# Fitting a minibinder to a bacterial mRNA interferase

The target is a bacterial mRNA interferase, a type of enzyme that cleaves messenger RNA. The site of interest combines an exposed loop and strand with neighbouring helices, forming a hydrophobic surface bordered by charges.

Target sequence: MKRGDIYTANLQPRSGAEIRSDKKPRPVIVISHDGFNQIPTWQSIIVIPISTSTAQAKRGPSVVFLPQGSGGLNYDSIAVCHQITTLDRNKLVHKLGKLSADSLQQVEEGIKIALDML

Starting binder, 72 residues: GEEEENKILSDEERARLVAEKVAELAEIASKKPNKRKMAFVINNFERYASSANTKREILDWYESDKAFILSQ

Predicted starting complex, target first:
């Protein structure tokens, strides 16, 4: 796996998060450094969850729009950068595709906003 | 009212509303010191809003971004 890849993943609820993974894997963006991603025994992969773009819960500058077709996504979607988390490598199920350099840069800026690093 | 806000926007209606709200955010942002951050916030809003289906979706996102900019 490489930084900027989109995988389906088995997510579980985390601190205050309302992520539902009980029925189907959810898409995530791999954002951890490739120096770690490429080591098969390194289990902690840092990811950004993806949701369909809906009006209900996830707005603001730490939420980055990903148009339909980005990295193999079937619908207009959002990268929820403030829900950055780690997963065990074995939770990443299926590669859907890879973000363009431009889309990955936008996600990186969203992460910086979420972490007050911009 | 609410029915009007939930209807599907035409491309022309969307473009006009997006341009209006971008201008409003840019005015508020012009008073903030971190110009790179402000540019990202406004550009991110514009990308979302240009693909939104309804006026409500655009206005809800606008209010979130406005609150963020004002807090800066």
């Amino acid at each position: 796996m490489k930084r900027g890849d989109i995988y389906t993943a088995n997510l579980q609820p985390r601190s205050g998060a309302e992520i539902r993974s009980d029925k189907k894997p959810r898409p995530v963006i791999v954002i951890s450094h490739d120096g770690f991603n490429q080591i098969p025994t390194w289990q902690s992969i840092i990811v950004i969850p993806i949701s369909t773009s809906t009006a209900q819960a996830k707005r603001g500058p730490s939420v980055v729009f990903l148009p339909q077709g980005s990295g193999g996504l079937n619908y207009d979607s959002i990268a929820v950068c403030h829900q950055i988390t780690t997963l065990d490598r074995n939770k990443l199920v299926h590669k859907l595709g890879k973000l363009s350099a431009d889309s990955l840069q936008q996600v990186e800026e969203g992460i910086k906003i979420a972490l007050d690093m911009l | 009212g609410e029915e009007e806000e939930n209807k599907i926007l035409s491309d022309e209606e969307r473009a006009r509303l997006v341009a209006e709200k971008v201008a409003e955010l840019a005015e508020i942002a012009s008073k903030k010191p971190n110009k790179r951050k402000m540019a990202f916030v406004i550009n991110n809003f514009e990308r979302y809003a240009s693909s939104a289906n309804t006026k409500r979706e655009i206005l809800d996102w606008y209010e979130s971004d406005k609150a963020f900019i004002l807090s800066q």

Every structure and effect described here comes from computational prediction, with nothing measured in a laboratory.

The binder starts with its third helix across the site, from target Ile113 and Leu118 to target Phe65. Its fourth helix lies along target Arg59, Gly60 and Pro61. Mutations always refer to the binder. Each variant is made from, and compared with, the best design so far, called the reference.

## 1. F40M, N44Y, D65F

With F40M, N44Y and D65F, predicted affinity falls sharply. In the reference, binder Phe40 rests on the target helix at Gln106, Glu109, Gly110 and Ile113. Binder Asn44 hydrogen-bonds to the backbone of target Val63, while binder Asp65 only grazes the loop. The variant cannot be placed reliably, but losing a flat ring and enlarging a compact hydrogen-bonding residue could both spoil the fit.

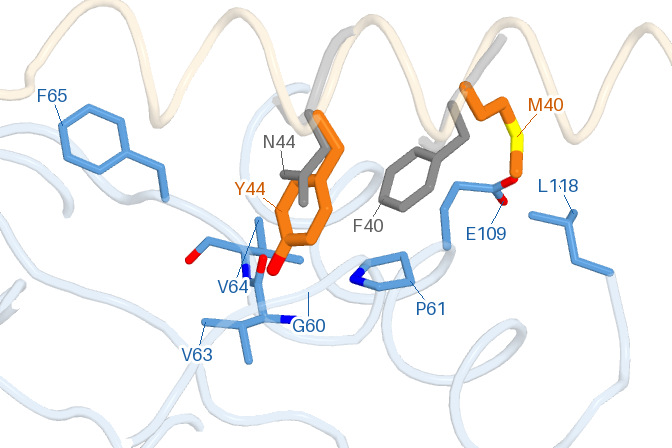
F40M and N44Y are overlaid on the reference pose near target Val63 and Glu109, with old side chains gray, new ones orange and target residues blue. The close-ups each come from a single predicted structure, whose polar contacts are dashed; the description keeps to bonds found in a majority of the models.

## 2. K37T, F40K, D65Q

K37T, F40K and D65Q bring a steep fall in predicted affinity. Binder Lys37 normally lies against target Ile113 and Leu118 and forms a salt bridge with target Asp116. Threonine cannot supply that charge, and lysine at binder position 40 would bring one into a largely nonpolar contact. Either could contribute, though the new arrangement is uncertain.

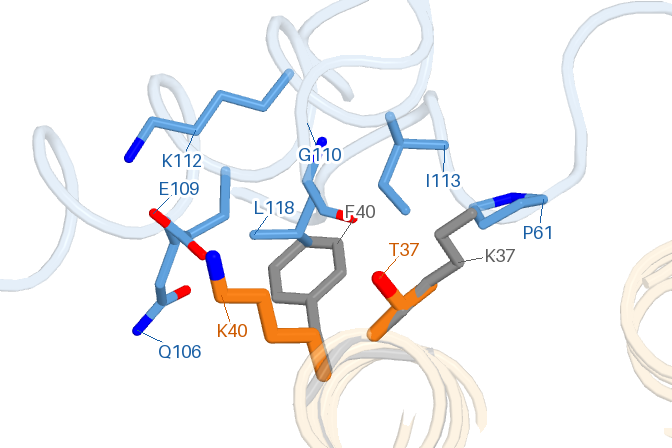
F40K and K37T are superimposed on the reference pose beside target Glu109, Ile113 and Leu118.

## 3. N34S, D60H, W61Y

The variant carrying N34S, D60H and W61Y falls in predicted affinity. In the reference, the binder's loop residue Asn34 hydrogen-bonds to the backbone of target Leu118, and binder Asp60 and Trp61 both touch target Arg59. Serine may be too short to keep the hydrogen bond, but no dependable complex emerges to confirm it.

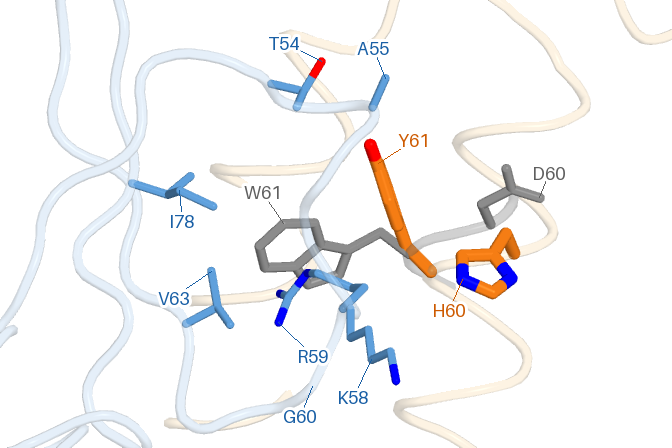
W61Y and D60H appear with target Lys58, Arg59 and Gly60.

## 4. N44Y, Y48S, F68Y

Combining N44Y, Y48S and F68Y makes predicted affinity fall far below the reference. Binder Tyr48 had leaned on target Phe65, and binder Phe68 on target Pro61 and Ile113. The new contacts are unresolved. Serine probably gives up much of the packing at binder position 48, and tyrosine may be too bulky to replace Asn44.

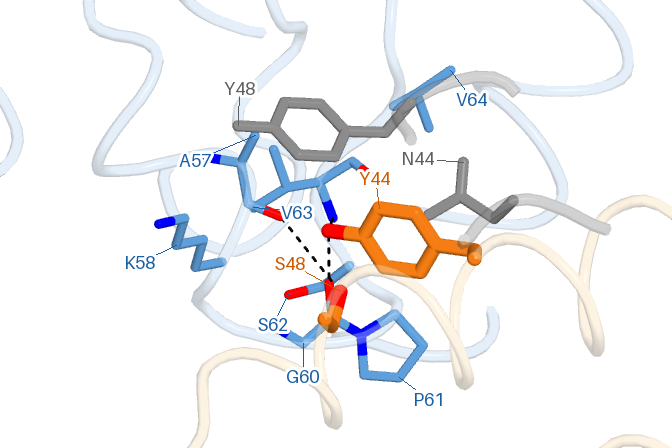
N44Y and Y48S are drawn with target Ala57, Pro61 and Val63.

## 5. N34S, N44Q, W61Y

After N34S, N44Q and W61Y, predicted affinity falls heavily, and the binder's placement is unclear. Variant 3 shares two of these mutations and loses less, which casts suspicion on N44Q without isolating it. Glutamine keeps the amide, but its extra carbon could misalign the hydrogen bond to target Val63.

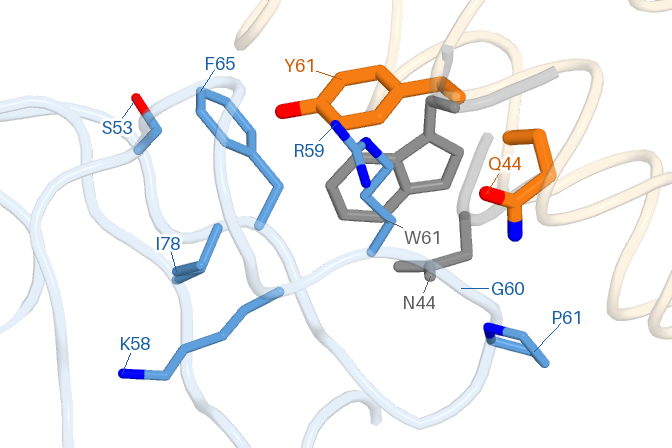
W61Y and N44Q are laid over the reference pose near target Arg59, Gly60 and Pro61.

## 6. K37H, S64D, D65E

K37H, S64D and D65E cause a large fall in predicted affinity. Histidine is shorter than lysine and mostly neutral, so it is a poor substitute in the salt bridge to target Asp116. Binder Ser64 had touched target Arg59, and an aspartate there might seem complementary. Without a trustworthy pose, its separate effect is unknown.

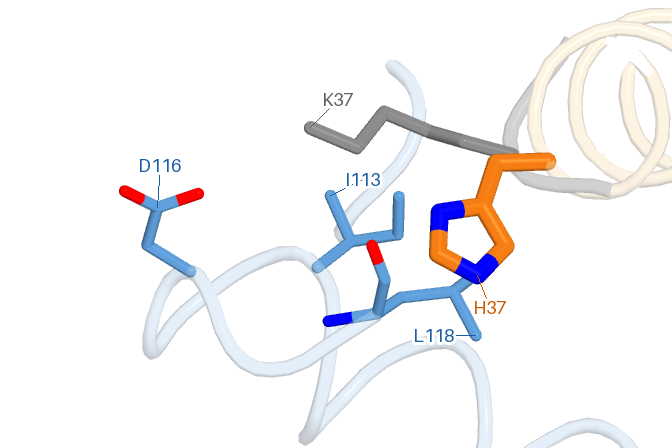
K37H is set on the reference pose beside target Ile113, Asp116 and Leu118.

## 7. Y48L, D60S, F68Y

Y48L, D60S and F68Y leave predicted affinity about the same. Binder Leu48 still meets target Phe65, and binder Tyr68 keeps target Pro61 and Ile113, so both preserve nonpolar packing. Binder Ser60 only brushes target Lys58. Binder Trp61 loses target Arg59 and Val63 but gains Ala57, and a new hydrogen bond from binder Asn44 to the target Pro61 backbone may offset the losses. The starting design remains the reference.

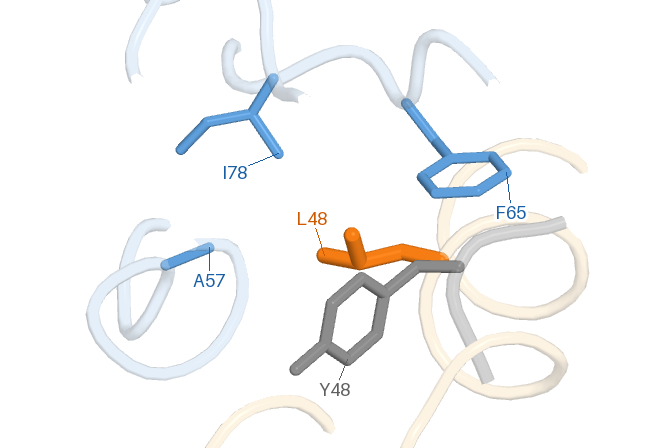
Y48L is shown among target Ala57, Phe65 and Ile78.

## 8. S51A, E57D, W61K

With S51A, E57D and W61K, predicted affinity rises sharply. Binder Glu57 had no steady partner, whereas the shorter Asp57 forms a salt bridge with target Lys58, as binder Asp60 now does too. Binder Lys61 trades tryptophan's packing for contact with target Lys58 and a hydrogen bond to the target Gly60 backbone. Binder Ala51 stays against target Phe65.

Elsewhere, binder Arg47 leaves target Gln106 to pair with Asp102, and binder Asn43 hydrogen-bonds to that glutamine instead. Better polar matching plausibly explains the gain, although no single mutation can be credited. All three carry forward into the new reference.

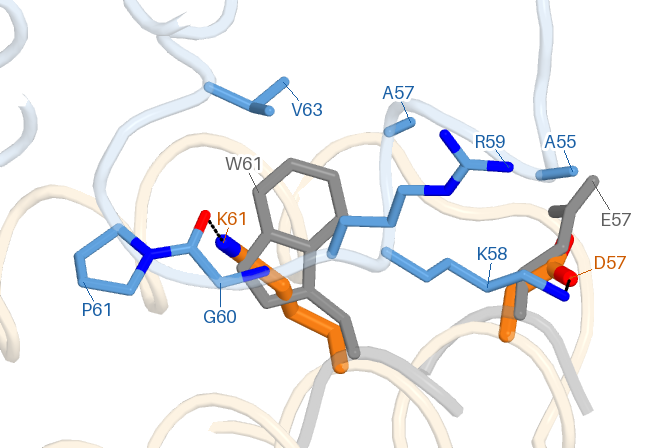
W61K and E57D are shown by target Lys58, Arg59 and Gly60.

## 9. I42V, Y48F, S64A

I42V, Y48F and S64A produce a steep fall in predicted affinity. Binder Tyr48 had reached target Ala57, Lys58 and Phe65, but its replacement keeps only Phe65. Binder Ala64 lacks the hydroxyl that bonded to the backbone of target Lys58 and Gly60, and binder Asn34 and Asn43 also lose their hydrogen bonds. Binder position 42 has no steady target contact, so any effect there is presumably indirect.

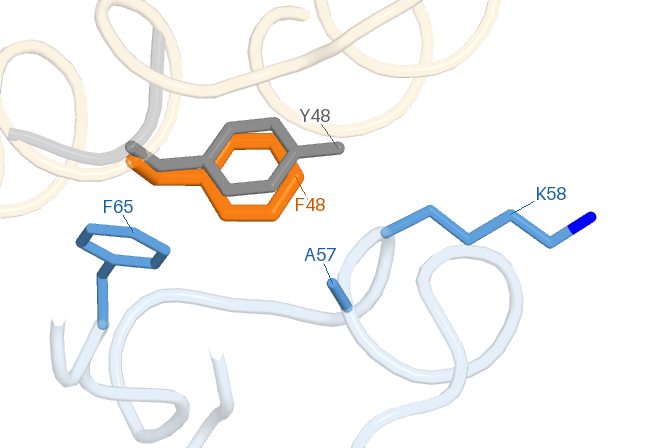
Y48F appears beside target Ala57, Lys58 and Phe65.

## 10. K7R, S10T, Y48F

Under K7R, S10T and Y48F, predicted affinity holds roughly level, and the reference is unchanged. Neither binder loop position, 7 or 10, engages the target. Binder Phe48 keeps target Ala57 and Lys58 while releasing Phe65, suggesting that the tyrosine hydroxyl is dispensable.

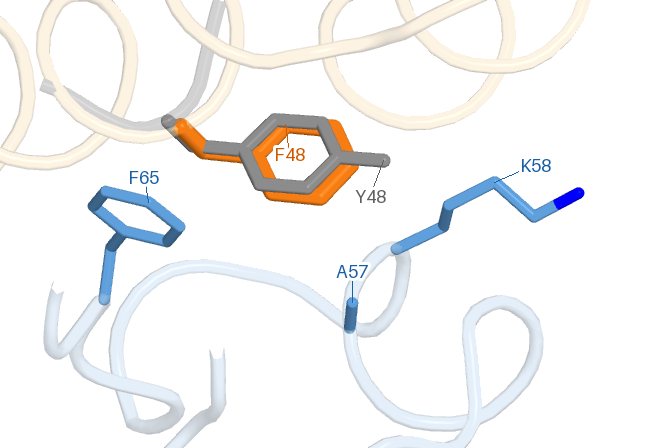
Target Ala57, Lys58 and Phe65 are drawn around Y48F.

## 11. F40I, Y48F, S64A

When F40I joins Y48F and S64A, predicted affinity falls. Binder Ile40 retains target Glu109, Ile113 and Leu118 but loses Pro61, Gln106 and Gly110. A branched side chain apparently cannot cover what the ring did. Binder Phe48, Asp57 and Lys61 also stop packing against target Lys58, so the cost may be spread across both helices.

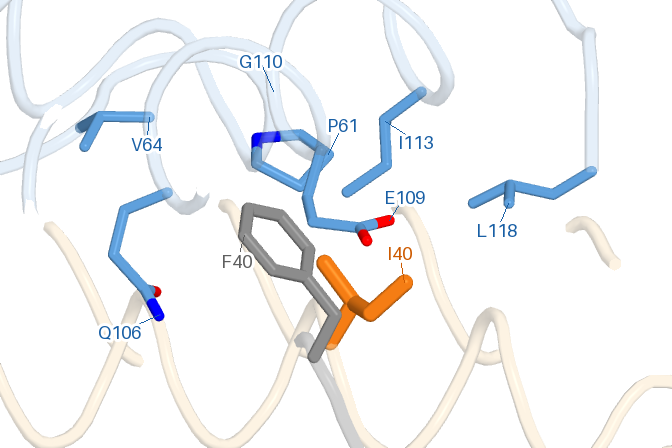
F40I is shown with target Pro61, Gln106, Gly110 and Ile113.

## 12. D57W, D60Y, S64N

For D57W, D60Y and S64N, the fall in predicted affinity is large. Neutral aromatics replace both binder aspartates that paired with target Lys58, and asparagine adds bulk where serine sat against the target backbone. Lost charge pairing is a reasonable explanation, although the resulting geometry is uncertain.

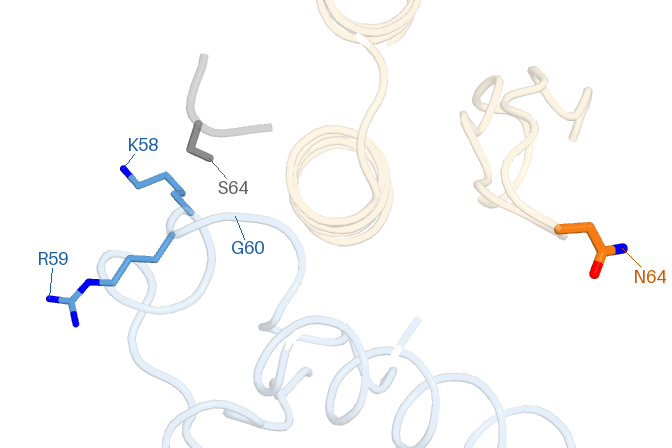
S64N is overlaid on the reference pose by target Lys58, Arg59 and Gly60.

## 13. F40L, D60G, D65K

Introducing F40L, D60G and D65K makes predicted affinity fall sharply, with no reliable placement. Leucine offers less surface than binder Phe40. Glycine removes a salt bridge to target Lys58 and may loosen the binder's fourth helix, while binder Lys65 reverses a charge near the target's basic stretch.

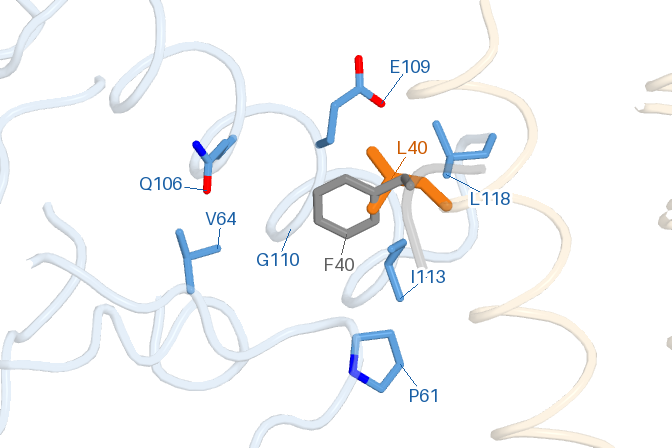
F40L appears with target Pro61, Glu109 and Ile113.

## 14. R36G, A51E, K61R

R36G, A51E and K61R lead to a heavy fall in predicted affinity. Binder Gly36 loses arginine's salt bridge to target Glu109 and its contact with Leu118. Binder Glu51 still touches target Phe65 but brings a negative charge near target Asp76. Binder Arg61 bonds to the backbone of target Val63 instead of Gly60. Lost attraction and added repulsion may both matter.

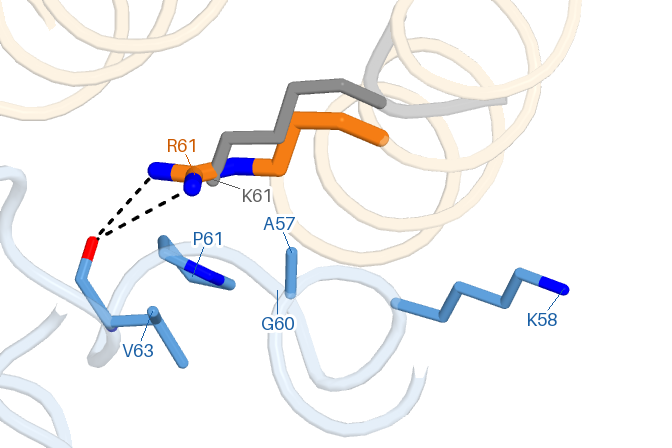
K61R is drawn near target Lys58, Gly60 and Val63.

## 15. N44M, Y48D, D60Q

With N44M, Y48D and D60Q, predicted affinity falls steeply. The pose is unresolved, but each change removes useful chemistry. Methionine cannot reproduce the side-chain hydrogen bond to target Val63, aspartate replaces a packing ring with a charge, and glutamine cannot form a salt bridge with target Lys58.

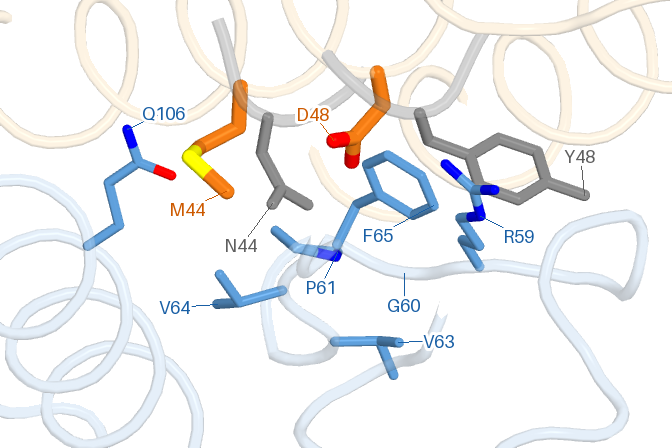
N44M and Y48D are shown with target Pro61, Val63 and Phe65.

## 16. N43L, A51Q, D60E

The N43L, A51Q and D60E variant falls a long way in predicted affinity. Binder Glu60 preserves the salt bridge to target Lys58, and binder Gln51 still meets target Phe65. However, binder Leu43 cannot hydrogen-bond to target Gln106, binder Arg47 loses target Asp102, and binder Tyr48 leaves target Phe65. These losses are plausible contributors.

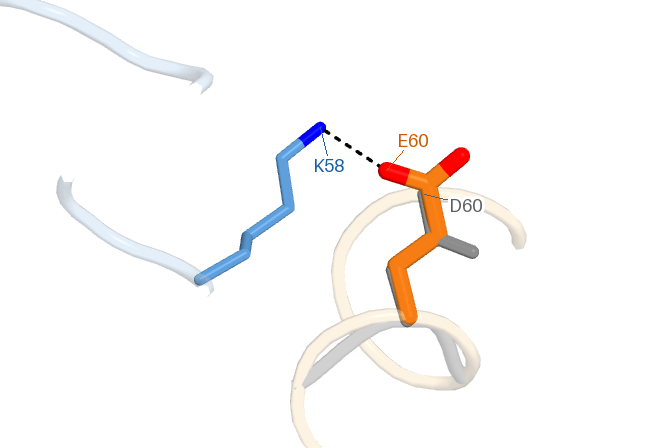
D60E is shown beside target Lys58.

## 17. K32Y, Y48F, S64A

After K32Y, Y48F and S64A, predicted affinity rises. Binder Phe48 rests on target Ala57 and Lys58, binder Ala64 keeps target Arg59 without serine's hydrogen bonds, and binder Asn44 gains packing against target Pro61.

Variants 9 and 11 also contain Y48F and S64A, so the accompanying mutation appears to decide the result. Yet binder position 32 has no steady target contact before or after, and the contacts do not explain why tyrosine would help. All three mutations enter the reference.

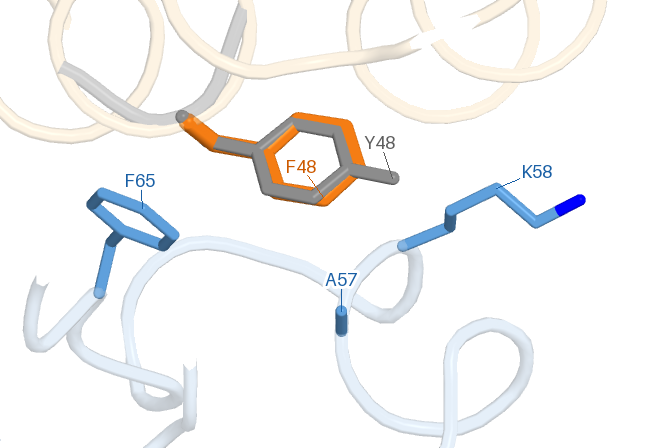
Y48F is pictured with target Ala57, Lys58 and Phe65.

## 18. F40L, A51K, K61Q

F40L, A51K and K61Q give a sharp fall in predicted affinity. The binder loses its central ring, gains a long charged residue where alanine met target Phe65, and gives up the lysine that bonded to target Gly60. No convincing pose is available to separate these possible costs.

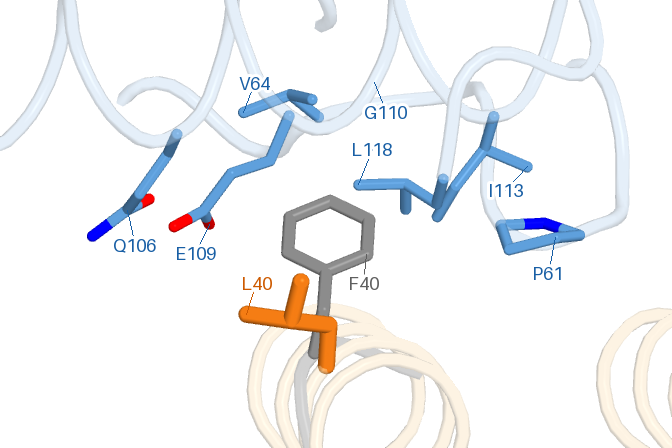
F40L is drawn among target Gln106, Gly110, Ile113 and Leu118.

## 19. N44M, D65T, F68Y

With N44M, D65T and F68Y, predicted affinity falls greatly, leaving the docking uncertain. F68Y is tolerated in variant 7, and binder Asp65 only skims the target. Losing the bond from binder Asn44 to target Val63 is therefore a likely cause, although every variant that changes Asp65 also falls.

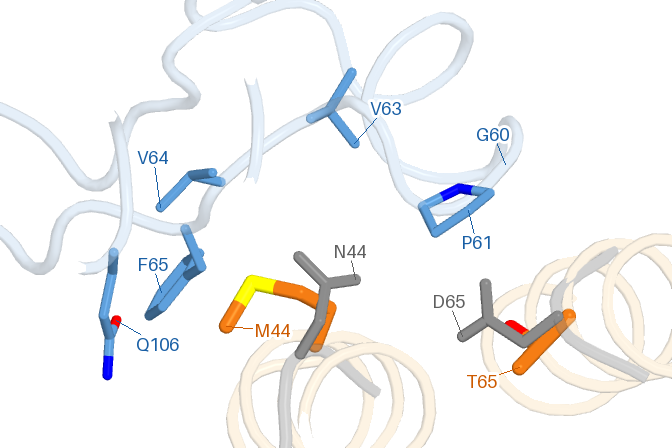
N44M and D65T appear near target Gly60, Pro61 and Val63.

## The resulting design

Variant 17 is the best overall. It carries K32Y, Y48F, S51A, E57D, W61K and S64A, with a confidently modelled interface and predicted affinity far above the start.

Final sequence: GEEEENKILSDEERARLVAEKVAELAEIASKYPNKRKMAFVINNFERFASAANTKRDILDKYEADKAFILSQ

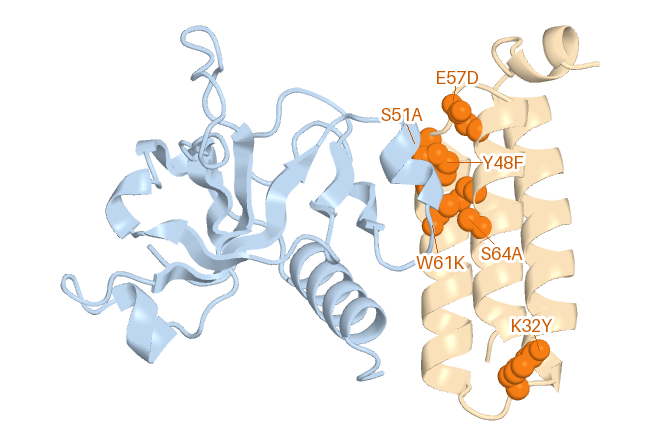
The whole final complex shows the target in pale blue and the binder in pale orange, with side chains that differ from the start as orange spheres.

## What this target wants from a binder

The predictions favor a broad aromatic ring at binder position 40, spanning target Pro61 and the surface around Ile113, and a compact asparagine at 44 to reach the target Val63 backbone. Hydrophobic side chains at binder positions 48 and 68 and small ones at 51 and 64 complete the packing.

Around this core, they favor matched charges: binder Arg36 with target Glu109, binder Lys37 with target Asp116, binder Arg47 with target Asp102, and binder Asp57 and Asp60 with target Lys58. Binder Asn34, Asn43 and Lys61 add hydrogen bonds.

The predictions argue against replacing binder Phe40 or Asn44, stripping away these charge pairs, or placing an acid near target Asp76. Because the mutations come in groups, these preferences are inferences, best supported where different combinations point the same way.